# Designing an antibody Fv against a copper-binding protein (DUF461 domain) from Campylobacter

Target sequence: MKKLFVFFIFLTYCFSGEIEISNVFAKQTMDHKNGAVFMDITNNLEADVKIIGASSSAYEAVELHTHKIMDNMMAMVKINDIDIPKDSTIKLMPKGLHFMLFGAKKEINNNKGIDLTINFNTGKSVTIKNILLFDAKKKLFLEK

Starting design, heavy chain (HC) and light chain (LC), each numbered sequentially: VH: QVQLVQSGGGLVKPGGSLRLSCAASGFTSSNYTESWIRQAPGKGLEWVSDIESLFGDMEYADFVKGRLTISRDNVKNSMYLHMNSLRVEDTAVYYCARTEGGSVVWGQGTLVTVSA VL: EIVMTQSPGTLSLSPGETATLSCRASQMVDKIWLAWYQQRRGQAPRLLIYGASFRATDTPDRFRGSGSGTDFILTISRLEPEDFAVYYCQYSLTDPITFGQGTKLEIK

A model of the two together, with the target as the first chain:
């Protein structure tokens, strides 16, 4: 995971100024059709903000997701927004709040990675480029 | 009916190796997490490692330090814990467990004893 | 790492009584990933409660979970002989997954 670590450091300094994005990492499903992106988001603004959507040129759709208990089952569910209170950092993480990537338009070139554009209720957006996706299919431990 | 059946434990000297096995049967979901949890004699439960089915992620507790590795054989529907450079403090009953949504199924436990 | 601290370490009660077991997290946690396990002597653990308050399949309704934030409680009403066991809380949102050190519920 050295490549993801190096890419992660590059992405720590988001260009939004008052919204800081750090600790970005991503992974794709074993079939390479879907993925997920995780990060820390720090709101240094004087007001609460919300993430209201996201997109990537590599995928048909990007959704905001969390985990909920519904009908006595733990389920991953789509949500409409993510609150980021002023002077706070929220963690988007596996099993928590996260971006889901659906429908890869073609096989991901993981030397270049993907982009993610995050839309805020302020009307502004932040774009993260060159997000490498962990591909566990190539890392399977084979028994000898 | 669903079950996890474990094998592969035993007595080994410090520095030795073992492979633990956990065979799953009766499960139908493709979205699950399989875990190794250990329990030293008279002590509590300690998470060791897990593997997640959708993304294939493998996660490890810090104390393993590359000595223990998890793997899965999807044809045999079995998970393994490859144990190397074993230490006396690794002596425990090792459980496998499988989580699907709101349910968790446990194997019967396999004793690993590391003793000179 | 989120540390789960259980109290008391041992609780001695008689059948028919009510047990109250505490689990405290070292920081605020998302309760949907808070679980309680029961382990009877010589057996593997079994899931009792998930999401802090939802009973797992086959968990009797005398088992009730509650709490949020950092403080969580397992209440066992009308104790039966089979309830005398060790109980663990677990938090599983973040790695490492952590268990409390356990509360032993023993017959007085």
């Amino acid at each position: 995971m050295k490549k993801l670590f190096v890419f992660f450091i590059f992405l720590t300094y988001c260009f939004s100024g008052e919204i800081e994005i750090s600790n970005v990492f991503a992974k794709q499903t074993m079939d390479h059709k879907n993925g997920a992106v995780f990060m820390d988001i720090t709101n240094n603004l004087e007001a609460d903000v919300k993430i209201i959507g996201a997109s990537s040129s590599a995928y048909e759709a990007v959704e905001l997701h969390t985990h909920k208990i519904m009908d006595n089952m733990m389920a991953m569910v789509k949500i409409n927004d993510i609150d980021i209170p002023k002077d706070s950092t929220i963690k988007l993480m596996p099993k928590g709040l996260h971006f889901m990537l659906f429908g890869a338009k073609k096989e991901i070139n993981n030397n270049k990675g993907i982009d993610l554009t995050i839309n805020f209720n302020t009307g502004k957006s932040v774009t993260i480029k060159n997000i490498l996706l962990f591909d566990a299919k190539k890392k399977l431990f084979l028994e000898k | 009916q669903v079950q996890l059946v474990q094998s592969g434990g035993g007595l080994v000297k410090p520095g030795g190796s073992l492979r633990l096995s956990c065979a799953a049967s009766g499960f139908t979901s493709s979205n699950y997490t399989e875990s190794w949890i250990r329990q030293a004699p008279g002590k509590g439960l300690e998470w060791v490692s897990d593997i997640e089915s959708l993304f294939g992620d493998m996660e490890y507790a810090d104390f393993v330090k590359g000595r223990l590795t998890i793997s899965r054989d999807n044809v045999k529907n079995s998970m393994y814990l490859h144990m190397n450079s074993l230490r006396v403090e690794d002596t425990a009953v090792y459980y496998c467990a499988r989580t699907e949504g709101g349910s968790v199924v446990w194997g019967q436990g396999t004793l690993v004893t590391v003793s000179a | 790492e989120i540390v789960m601290t259980q109290s008391p370490g041992t609780l001695s009660l008689s059948p028919g009584e009510t047990a109250t077991l505490s689990c405290r997290a070292s920081q605020m946690v998302d309760k949907i990933w808070l679980a309680w396990y029961q382990q009877r002597r010589g057996q593997a653990p079994r899931l009792l409660i998930y999401g802090a308050s939802f009973r797992a399949t086959d968990t009797p309704d005398r088992f009730r979970g509650s709490g949020s934030g950092t403080d969580f409680i397992l209440t066992i009403s009308r104790l039966e002989p089979e309830d005398f066991a060790v109980y663990y809380c677990q938090y599983s949102l973040t790695d490492p997954i952590t268990f409390g050190q356990g509360t032993k519920l023993e017959i007085k």

Structures and outcomes alike are computed, not measured: each effect comes from comparing the interface scores that a structure prediction model gives to two designs.

## HC S53R, LC Y50F and LC G51Y

Problem: In CDR-H2, HC S53 only grazes target M30. In the light-chain framework, Y50 lies against target I69 and its side chain hydrogen-bonds to the backbone of N72. Next to it, G51 in CDR-L2 brushes I69. What happens when these become arginine, phenylalanine and tyrosine?

Solution: Predicted binding is strongly reduced. HC R53 still only grazes M30, while LC Y51 gains packing on I69 and HC L54 gains some on T29. LC F50 keeps I69 but loses the bond to N72, probably because phenylalanine has no hydroxyl. The added contacts do not make up the difference.

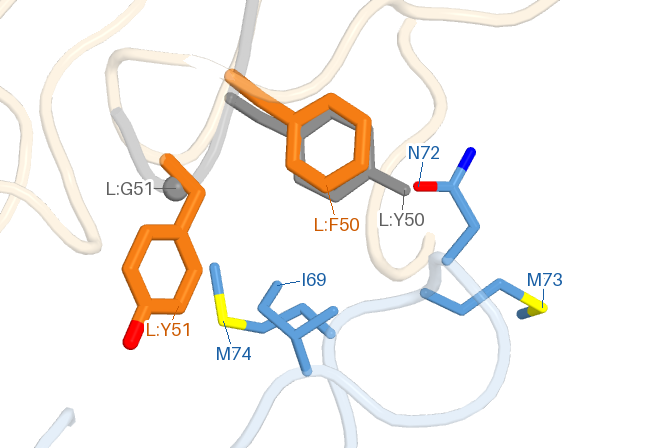
Close-up of LC Y50F and LC G51Y near target I69, N72, M73 and M74, with the old side chains gray, the new ones orange and the target's residues blue. Dashes in these pictures mark polar contacts in a single prediction; the text goes by what most predictions agree on, which may be fewer bonds.

## HC M58P and HC G101K

Problem: HC M58, at the far end of CDR-H2, packs on target L140. HC G101, in CDR-H3, lightly touches target M74. Can the best design so far, still the starting one, take a proline and a lysine here?

Solution: This variant fares much worse, with predicted binding strongly reduced and no reliable placement of the new residues on the target. Proline is shorter and stiffer than methionine, so lost hydrophobic reach toward L140 may contribute, but the lysine's share cannot be separated out.

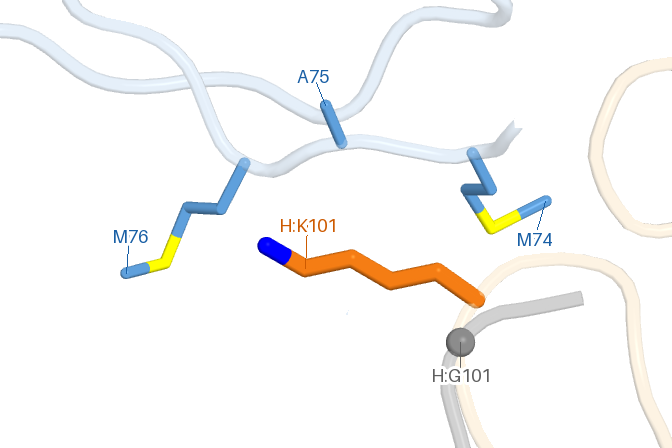
Close-up of HC G101K near target M74, A75 and M76.

## HC F55Y, HC D57P and LC G51P

Problem: HC F55 covers a broad patch of the target: K27, Q28, T29, G35 and A36. Two positions along, HC D57 packs on K27 and forms a salt bridge with it. LC G51 brushes I69. How does the interface respond to a tyrosine and two prolines?

Solution: Predicted binding is again strongly reduced, and the model cannot settle on how the variant docks. Proline carries no charge to pair with K27, which is a plausible part of the loss. The three changes came together, so none can be singled out.

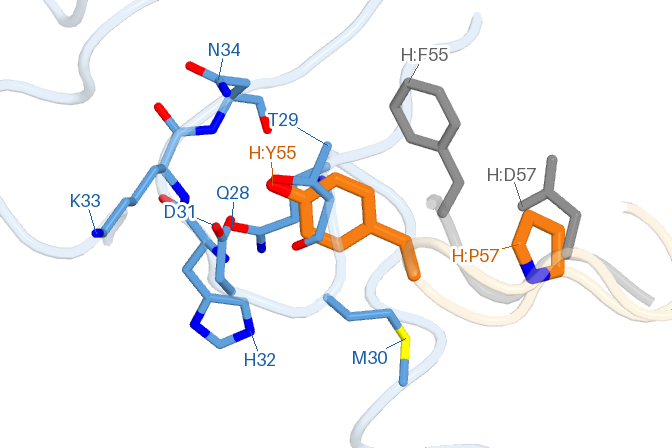
Close-up of HC F55Y and HC D57P, with the variant laid onto the earlier design's pose, near target residues Q28 to N34.

## HC L54F, LC F54L and LC I97L

Problem: Two different residues share the number 54. HC L54 bonds backbone to backbone with target M30, while LC F54 in CDR-L2 packs on target I69. LC I97, in CDR-L3, just reaches K95. All three changes swap one hydrophobic residue for another. Is that conservative enough?

Solution: It is not: predicted binding drops by a large margin, and the contacts can no longer be assigned with confidence. Leucine offers I69 less surface than phenylalanine's ring, which may matter at LC 54, though the other two changes could share the blame.

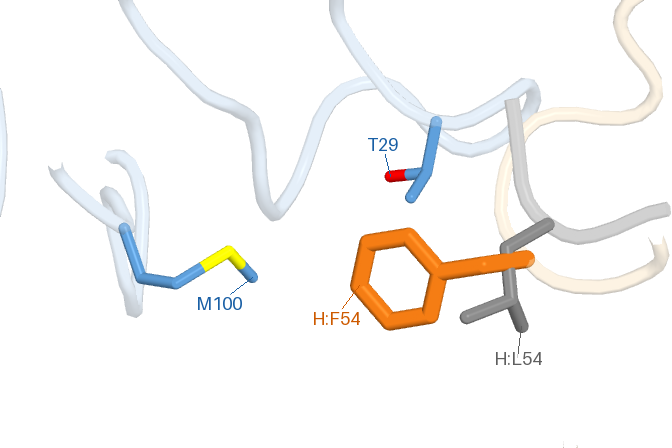
Close-up of HC L54F near target T29 and M100.

## HC D57N, LC W33F and LC Y50N

Problem: HC D57 holds its salt bridge with target K27. LC W33, in CDR-L1, packs on H67, M74 and K95, and its side chain also hydrogen-bonds to the backbone of K95. LC Y50 packs on I69 and bonds to N72. Do asparagine, phenylalanine and asparagine serve as stand-ins?

Solution: Predicted binding is strongly reduced, with no dependable docking to inspect. Each replacement gives something up: asparagine has no charge for K27, phenylalanine has no polar group for K95's backbone, and asparagine has no ring for I69. Which loss weighs most is unknown.

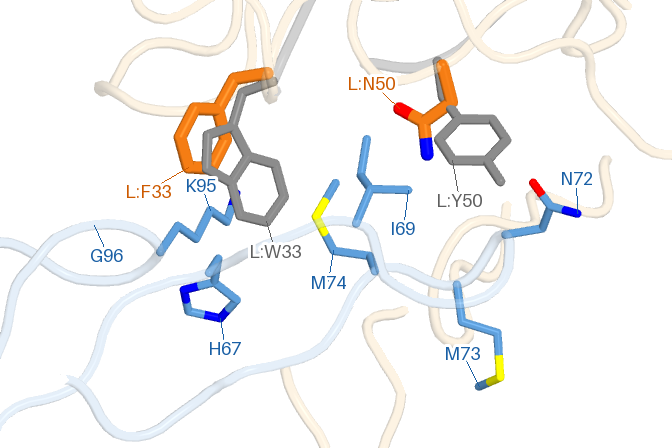
Close-up of LC W33F and LC Y50N, with the variant laid onto the earlier design's pose, near target H67, I69, N72, M73, M74, K95 and G96.

## HC L54I, LC Y50I and LC L93I

Problem: Here isoleucine goes in at three places. HC L54 has its backbone bond to M30, LC Y50 has I69 and N72, and LC L93, in CDR-L3, packs on target M93 and K95. Which of these contacts can isoleucine keep?

Solution: Predicted binding is reduced, though less severely than in the variants above. HC I54 keeps the backbone bond. LC I50 still packs on I69 but loses its bond to N72, likely because isoleucine has no polar group. LC I93 keeps K95 but not M93, and the backbone bond from LC S92 to K95 disappears. New contacts to N72 from LC F54 and the backbone of LC R55 do not compensate.

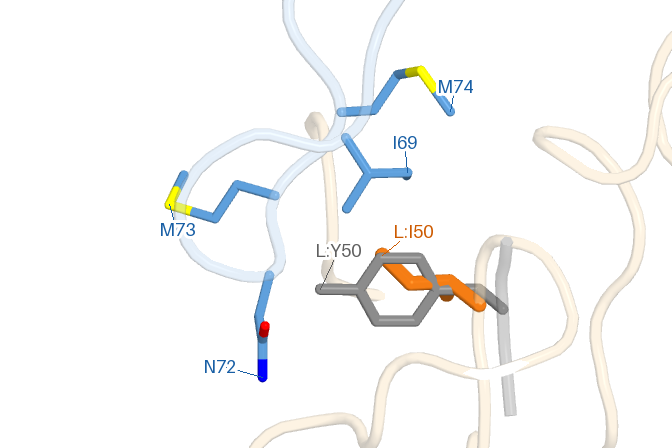
Close-up of LC Y50I near target I69, N72, M73 and M74.

## LC I32V and LC W33Y

Problem: These neighbors in CDR-L1 both meet target H67. I32 packs on it, and W33 adds M74, K95 and the bond to K95's backbone. Valine is only slightly smaller than isoleucine, and tyrosine is still aromatic and polar. Does that preserve enough?

Solution: Predicted binding is strongly reduced, and the model loses its firm view of the complex. Tyrosine is smaller than tryptophan, so the full size of the original ring system may be needed, although valine may also contribute.

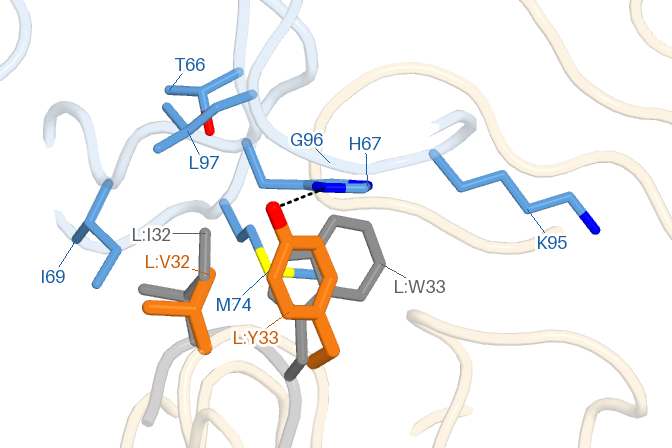
Close-up of LC W33Y and LC I32V near target T66, H67, I69, M74, K95, G96 and L97.

## HC F55V, LC I32S and LC F54L

Problem: The best design so far uses HC F55 across K27, Q28, T29, G35 and A36, LC I32 on H67, and LC F54 on I69. What follows when valine, serine and leucine trim all three?

Solution: A large loss follows in predicted binding, and no trustworthy contacts remain to describe. All three changes shrink a hydrophobic side chain, and one also makes it polar, so lost nonpolar surface is the likely theme.

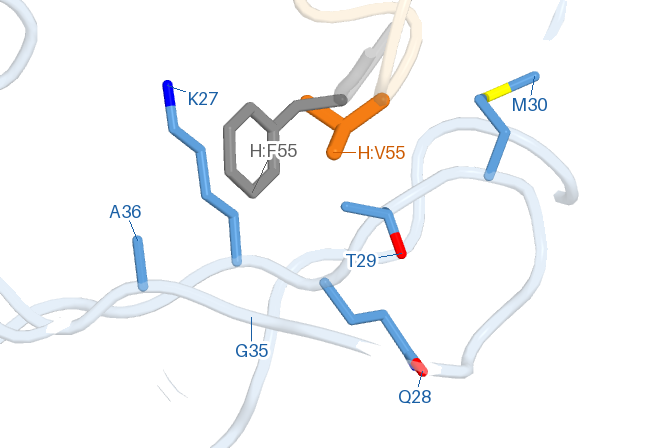
Close-up of HC F55V, with the variant laid onto the earlier design's pose, near target K27, Q28, T29, M30, G35 and A36.

## LC W33D and LC T94A

Problem: Target K95 is positively charged, and LC W33 sits against it as well as H67 and M74. Could an aspartate at 33 do better through charge? Alongside it, LC T94 in CDR-L3, which barely meets target M93, becomes alanine.

Solution: Predicted binding is strongly reduced, with no settled docking. Any attraction between aspartate and K95 apparently fails to replace the broad aromatic surface of tryptophan. The alanine is not tested separately.

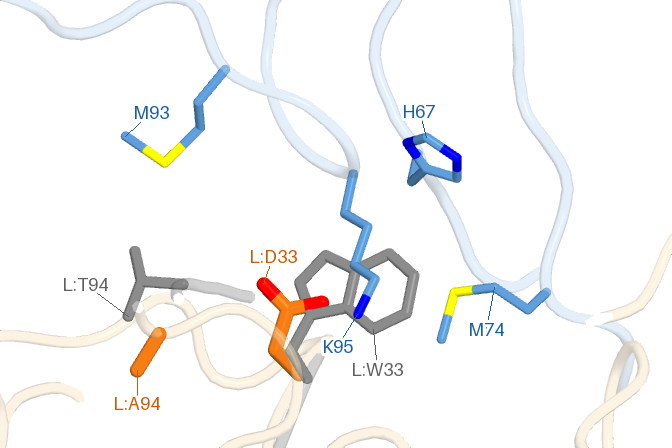
Close-up of LC W33D and LC T94A, with the variant laid onto the earlier design's pose, near target H67, M74, M93 and K95.

## LC I32Q, LC W33D and LC L93Q

Problem: Now the light chain turns polar at three contact points: I32 on H67, W33 on H67, M74 and K95, and L93 on target M93 and K95. Does this surface accept glutamine, aspartate and glutamine?

Solution: Predicted binding falls sharply, and the docked arrangement becomes uncertain. Polar side chains are a poor match for methionines such as M74 and M93, which probably favor nonpolar partners.

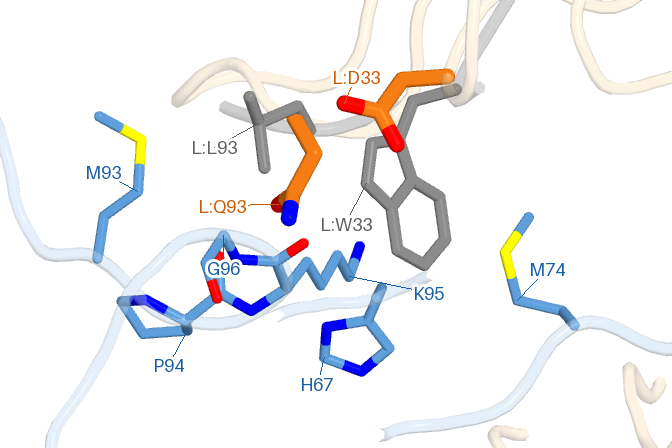
Close-up of LC W33D and LC L93Q, with the variant laid onto the earlier design's pose, near target H67, M74, M93, P94, K95 and G96.

## HC L54I, LC G51K and LC I97V

Problem: HC L54 contributes its backbone bond to M30, LC G51 brushes I69, and LC I97 brushes K95. Isoleucine and valine are mild replacements, while lysine is long and charged. How much can such lightly engaged positions matter?

Solution: Quite a lot, it seems: predicted binding is strongly reduced and the interface is no longer modelled with confidence. Isoleucine at HC 54 kept its bond in an earlier variant, so suspicion leans toward the charged lysine beside nonpolar I69, without proof.

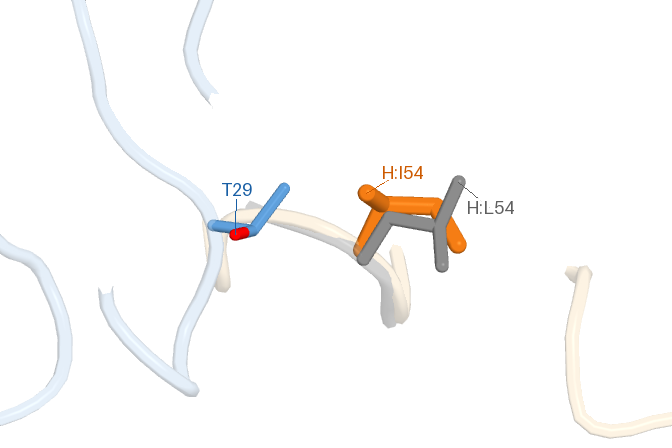
Close-up of HC L54I, with the variant laid onto the earlier design's pose, near target T29.

## HC S103M and LC L93M

Problem: HC S103, in CDR-H3, has no steady contact with the target. LC L93 packs on target M93 and K95. What do two methionines bring?

Solution: Predicted binding is improved, so both changes are carried forward. LC M93 keeps the same two partners, and LC I32 now also packs on I69. HC M103 still has no steady contact. Methionine's longer, flexible side chain may suit the surface around target M93, but the pair is not tested apart.

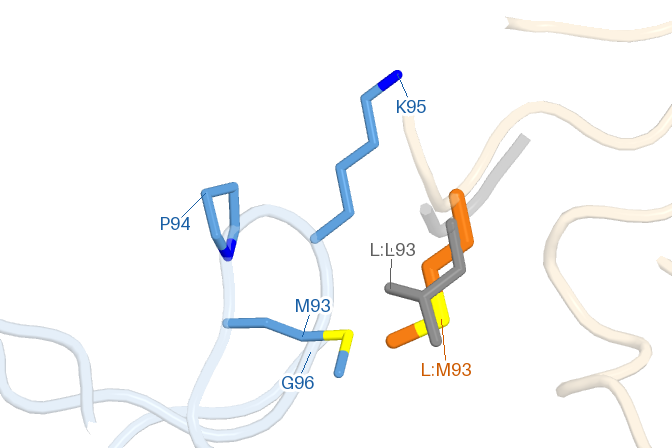
Close-up of LC L93M near target M93, P94, K95 and G96.

## HC L54V, LC G51L and LC I97Y

Problem: From the best design so far, now with HC M103 and LC M93, three familiar positions change again. HC L54 bonds to M30's backbone, and LC G51 and LC I97 make only light contact with I69 and K95. Can bulk at 51 and 97 add useful surface?

Solution: It adds surface, yet predicted binding is strongly reduced. LC L51 packs on I69 and M74, HC M103 reaches M73, HC G101 forms a backbone bond with M74, and LC F54 gains N72. Against that, HC V54 loses its bond to M30, LC Y50 no longer packs on I69, and LC Y97 does no more than isoleucine did. These contacts do not fully explain so large a drop.

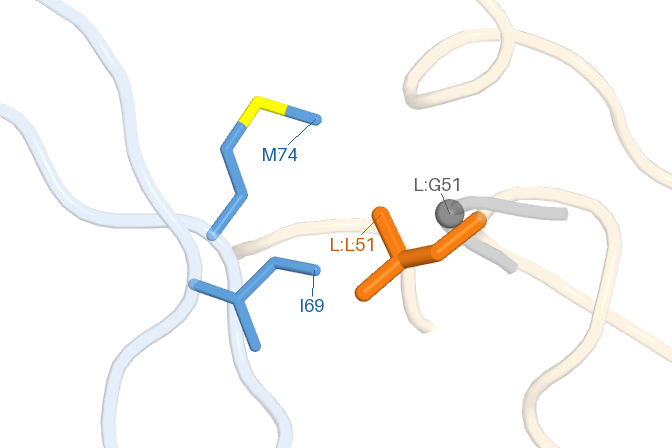
Close-up of LC G51L near target I69 and M74.

## HC Y32F, HC G101K and LC I32L

Problem: HC Y32, in CDR-H1, has no steady contact. HC G101 lightly touches M74, and LC I32 now packs on H67, I69 and M74. Does the best design so far gain from phenylalanine, lysine and leucine?

Solution: Predicted binding is improved, and all three changes are kept. HC K101 packs on M73 and bonds backbone to backbone with M74, while LC L32 keeps its partners and adds K68. HC F32 remains without steady contact. Lysine's long carbon chain probably supplies reach that glycine lacks, though the gain belongs to the set.

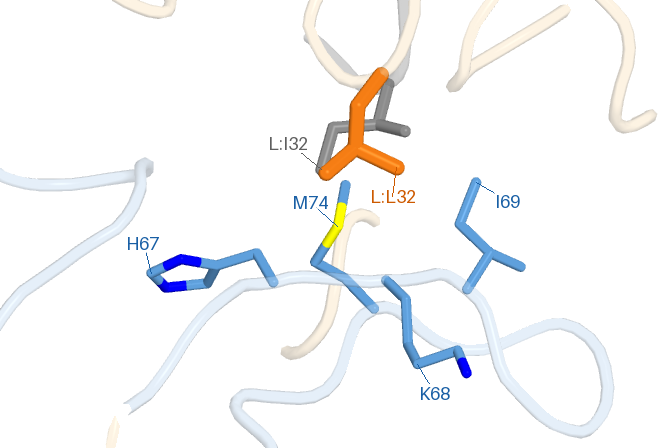
Close-up of LC I32L near target H67, K68, I69 and M74.

## HC L54G, HC E59Y and LC M93L

Problem: HC L54 bonds to M30, HC E59 in CDR-H2 has no steady contact, and LC M93 packs on target M93 and K95. What if they become glycine, tyrosine and leucine, the last restoring the starting residue?

Solution: Predicted binding is strongly reduced, and the whole binder shifts on the target. HC G54 keeps its backbone bond and HC Y59 grazes K95, but LC L93 now only skims M74. Leucine packed well here in the starting design, so the shift, rather than leucine itself, may explain the lost contacts.

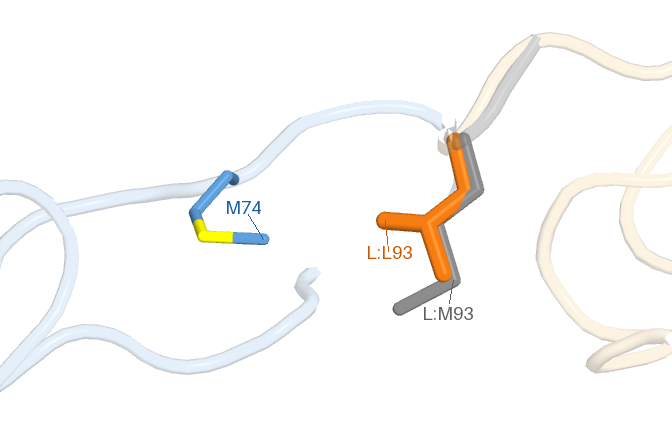
Close-up of LC M93L, with the old binder laid onto the new pose, near target M74.

## HC T33E and LC T94V

Problem: HC T33, in CDR-H1, has no steady contact, and LC T94 barely meets target M93. Does a negative charge on the heavy chain, plus a valine on the light chain, help?

Solution: Predicted binding is essentially unchanged, so the best design so far stands. HC E33 does form a salt bridge with K95, and HC D57 adds packing on K27, while LC V94 behaves like threonine. The new charge pair may simply be worth little overall.

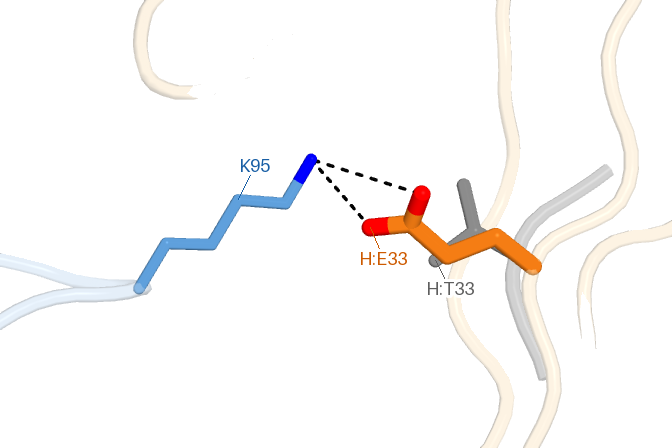
Close-up of HC T33E near target K95.

## HC N31Y, HC T33E and HC V104T

Problem: The same glutamate returns with different company. HC N31 in CDR-H1 and HC V104 in CDR-H3 both lack steady contacts, as does HC T33. Does a tyrosine at 31 or a threonine at 104 tip the balance?

Solution: Predicted binding shows no real change, and nothing is carried forward. The salt bridge from HC E33 to K95 and the extra packing of HC D57 on K27 both reappear. HC Y31 only brushes H67, and HC T104 touches nothing steadily, so little new surface is gained.

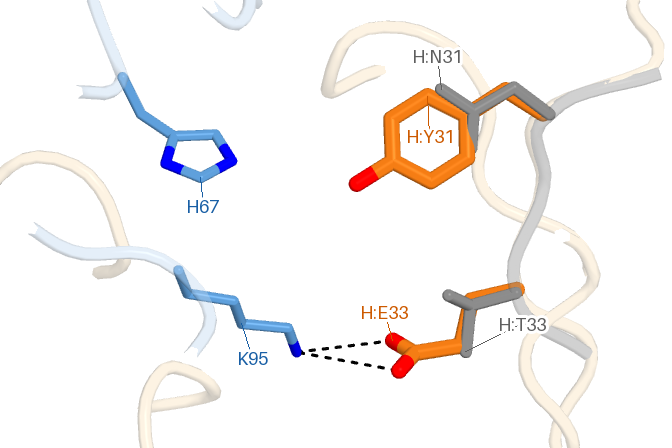
Close-up of HC T33E and HC N31Y near target H67 and K95.

## The overall best design

The best design carries HC Y32F, HC G101K, HC S103M, LC I32L and LC L93M. Its predicted binding is strongly improved over the starting design.

Final sequence: VH: QVQLVQSGGGLVKPGGSLRLSCAASGFTSSNFTESWIRQAPGKGLEWVSDIESLFGDMEYADFVKGRLTISRDNVKNSMYLHMNSLRVEDTAVYYCARTEKGMVVWGQGTLVTVSA VL: EIVMTQSPGTLSLSPGETATLSCRASQMVDKLWLAWYQQRRGQAPRLLIYGASFRATDTPDRFRGSGSGTDFILTISRLEPEDFAVYYCQYSMTDPITFGQGTKLEIK

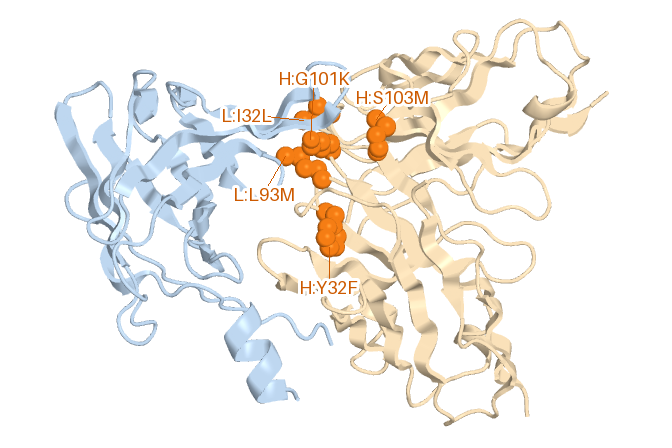
The whole final complex, with the target pale blue, the binder pale orange and the side chains that differ from the start shown as orange spheres.

## What this target wants from a binder

The predictions favor a nonpolar, aromatic light-chain surface over H67, I69, M74 and the target's M93. Tryptophan at LC 33 looks hardest to replace: every variant with phenylalanine, tyrosine or aspartate there loses heavily. Tyrosine at LC 50 offers both a ring for I69 and a polar group for N72, and phenylalanine is favored at LC 54. Leucine or isoleucine suits LC 32, and methionine or leucine suits LC 93.

On the heavy chain, the predictions favor phenylalanine at 55 for its broad patch and aspartate at 57 to pair with K27. Leucine at 54 is the safest choice, although its key contact is through the backbone. Lysine at 101 fits M73 and M74 in the improved design, but it also appears in an early variant that fails alongside HC M58P.

It seems wise to avoid polar residues at LC 32, 33 and 93, and any side chain at LC 51, where tyrosine, proline, lysine and leucine all accompany large losses. LC I97 is also best left alone. An extra salt bridge to K95 from HC 33 brings no predicted gain. Most of these changes were made in groups, so each lesson is a lean, not a proof.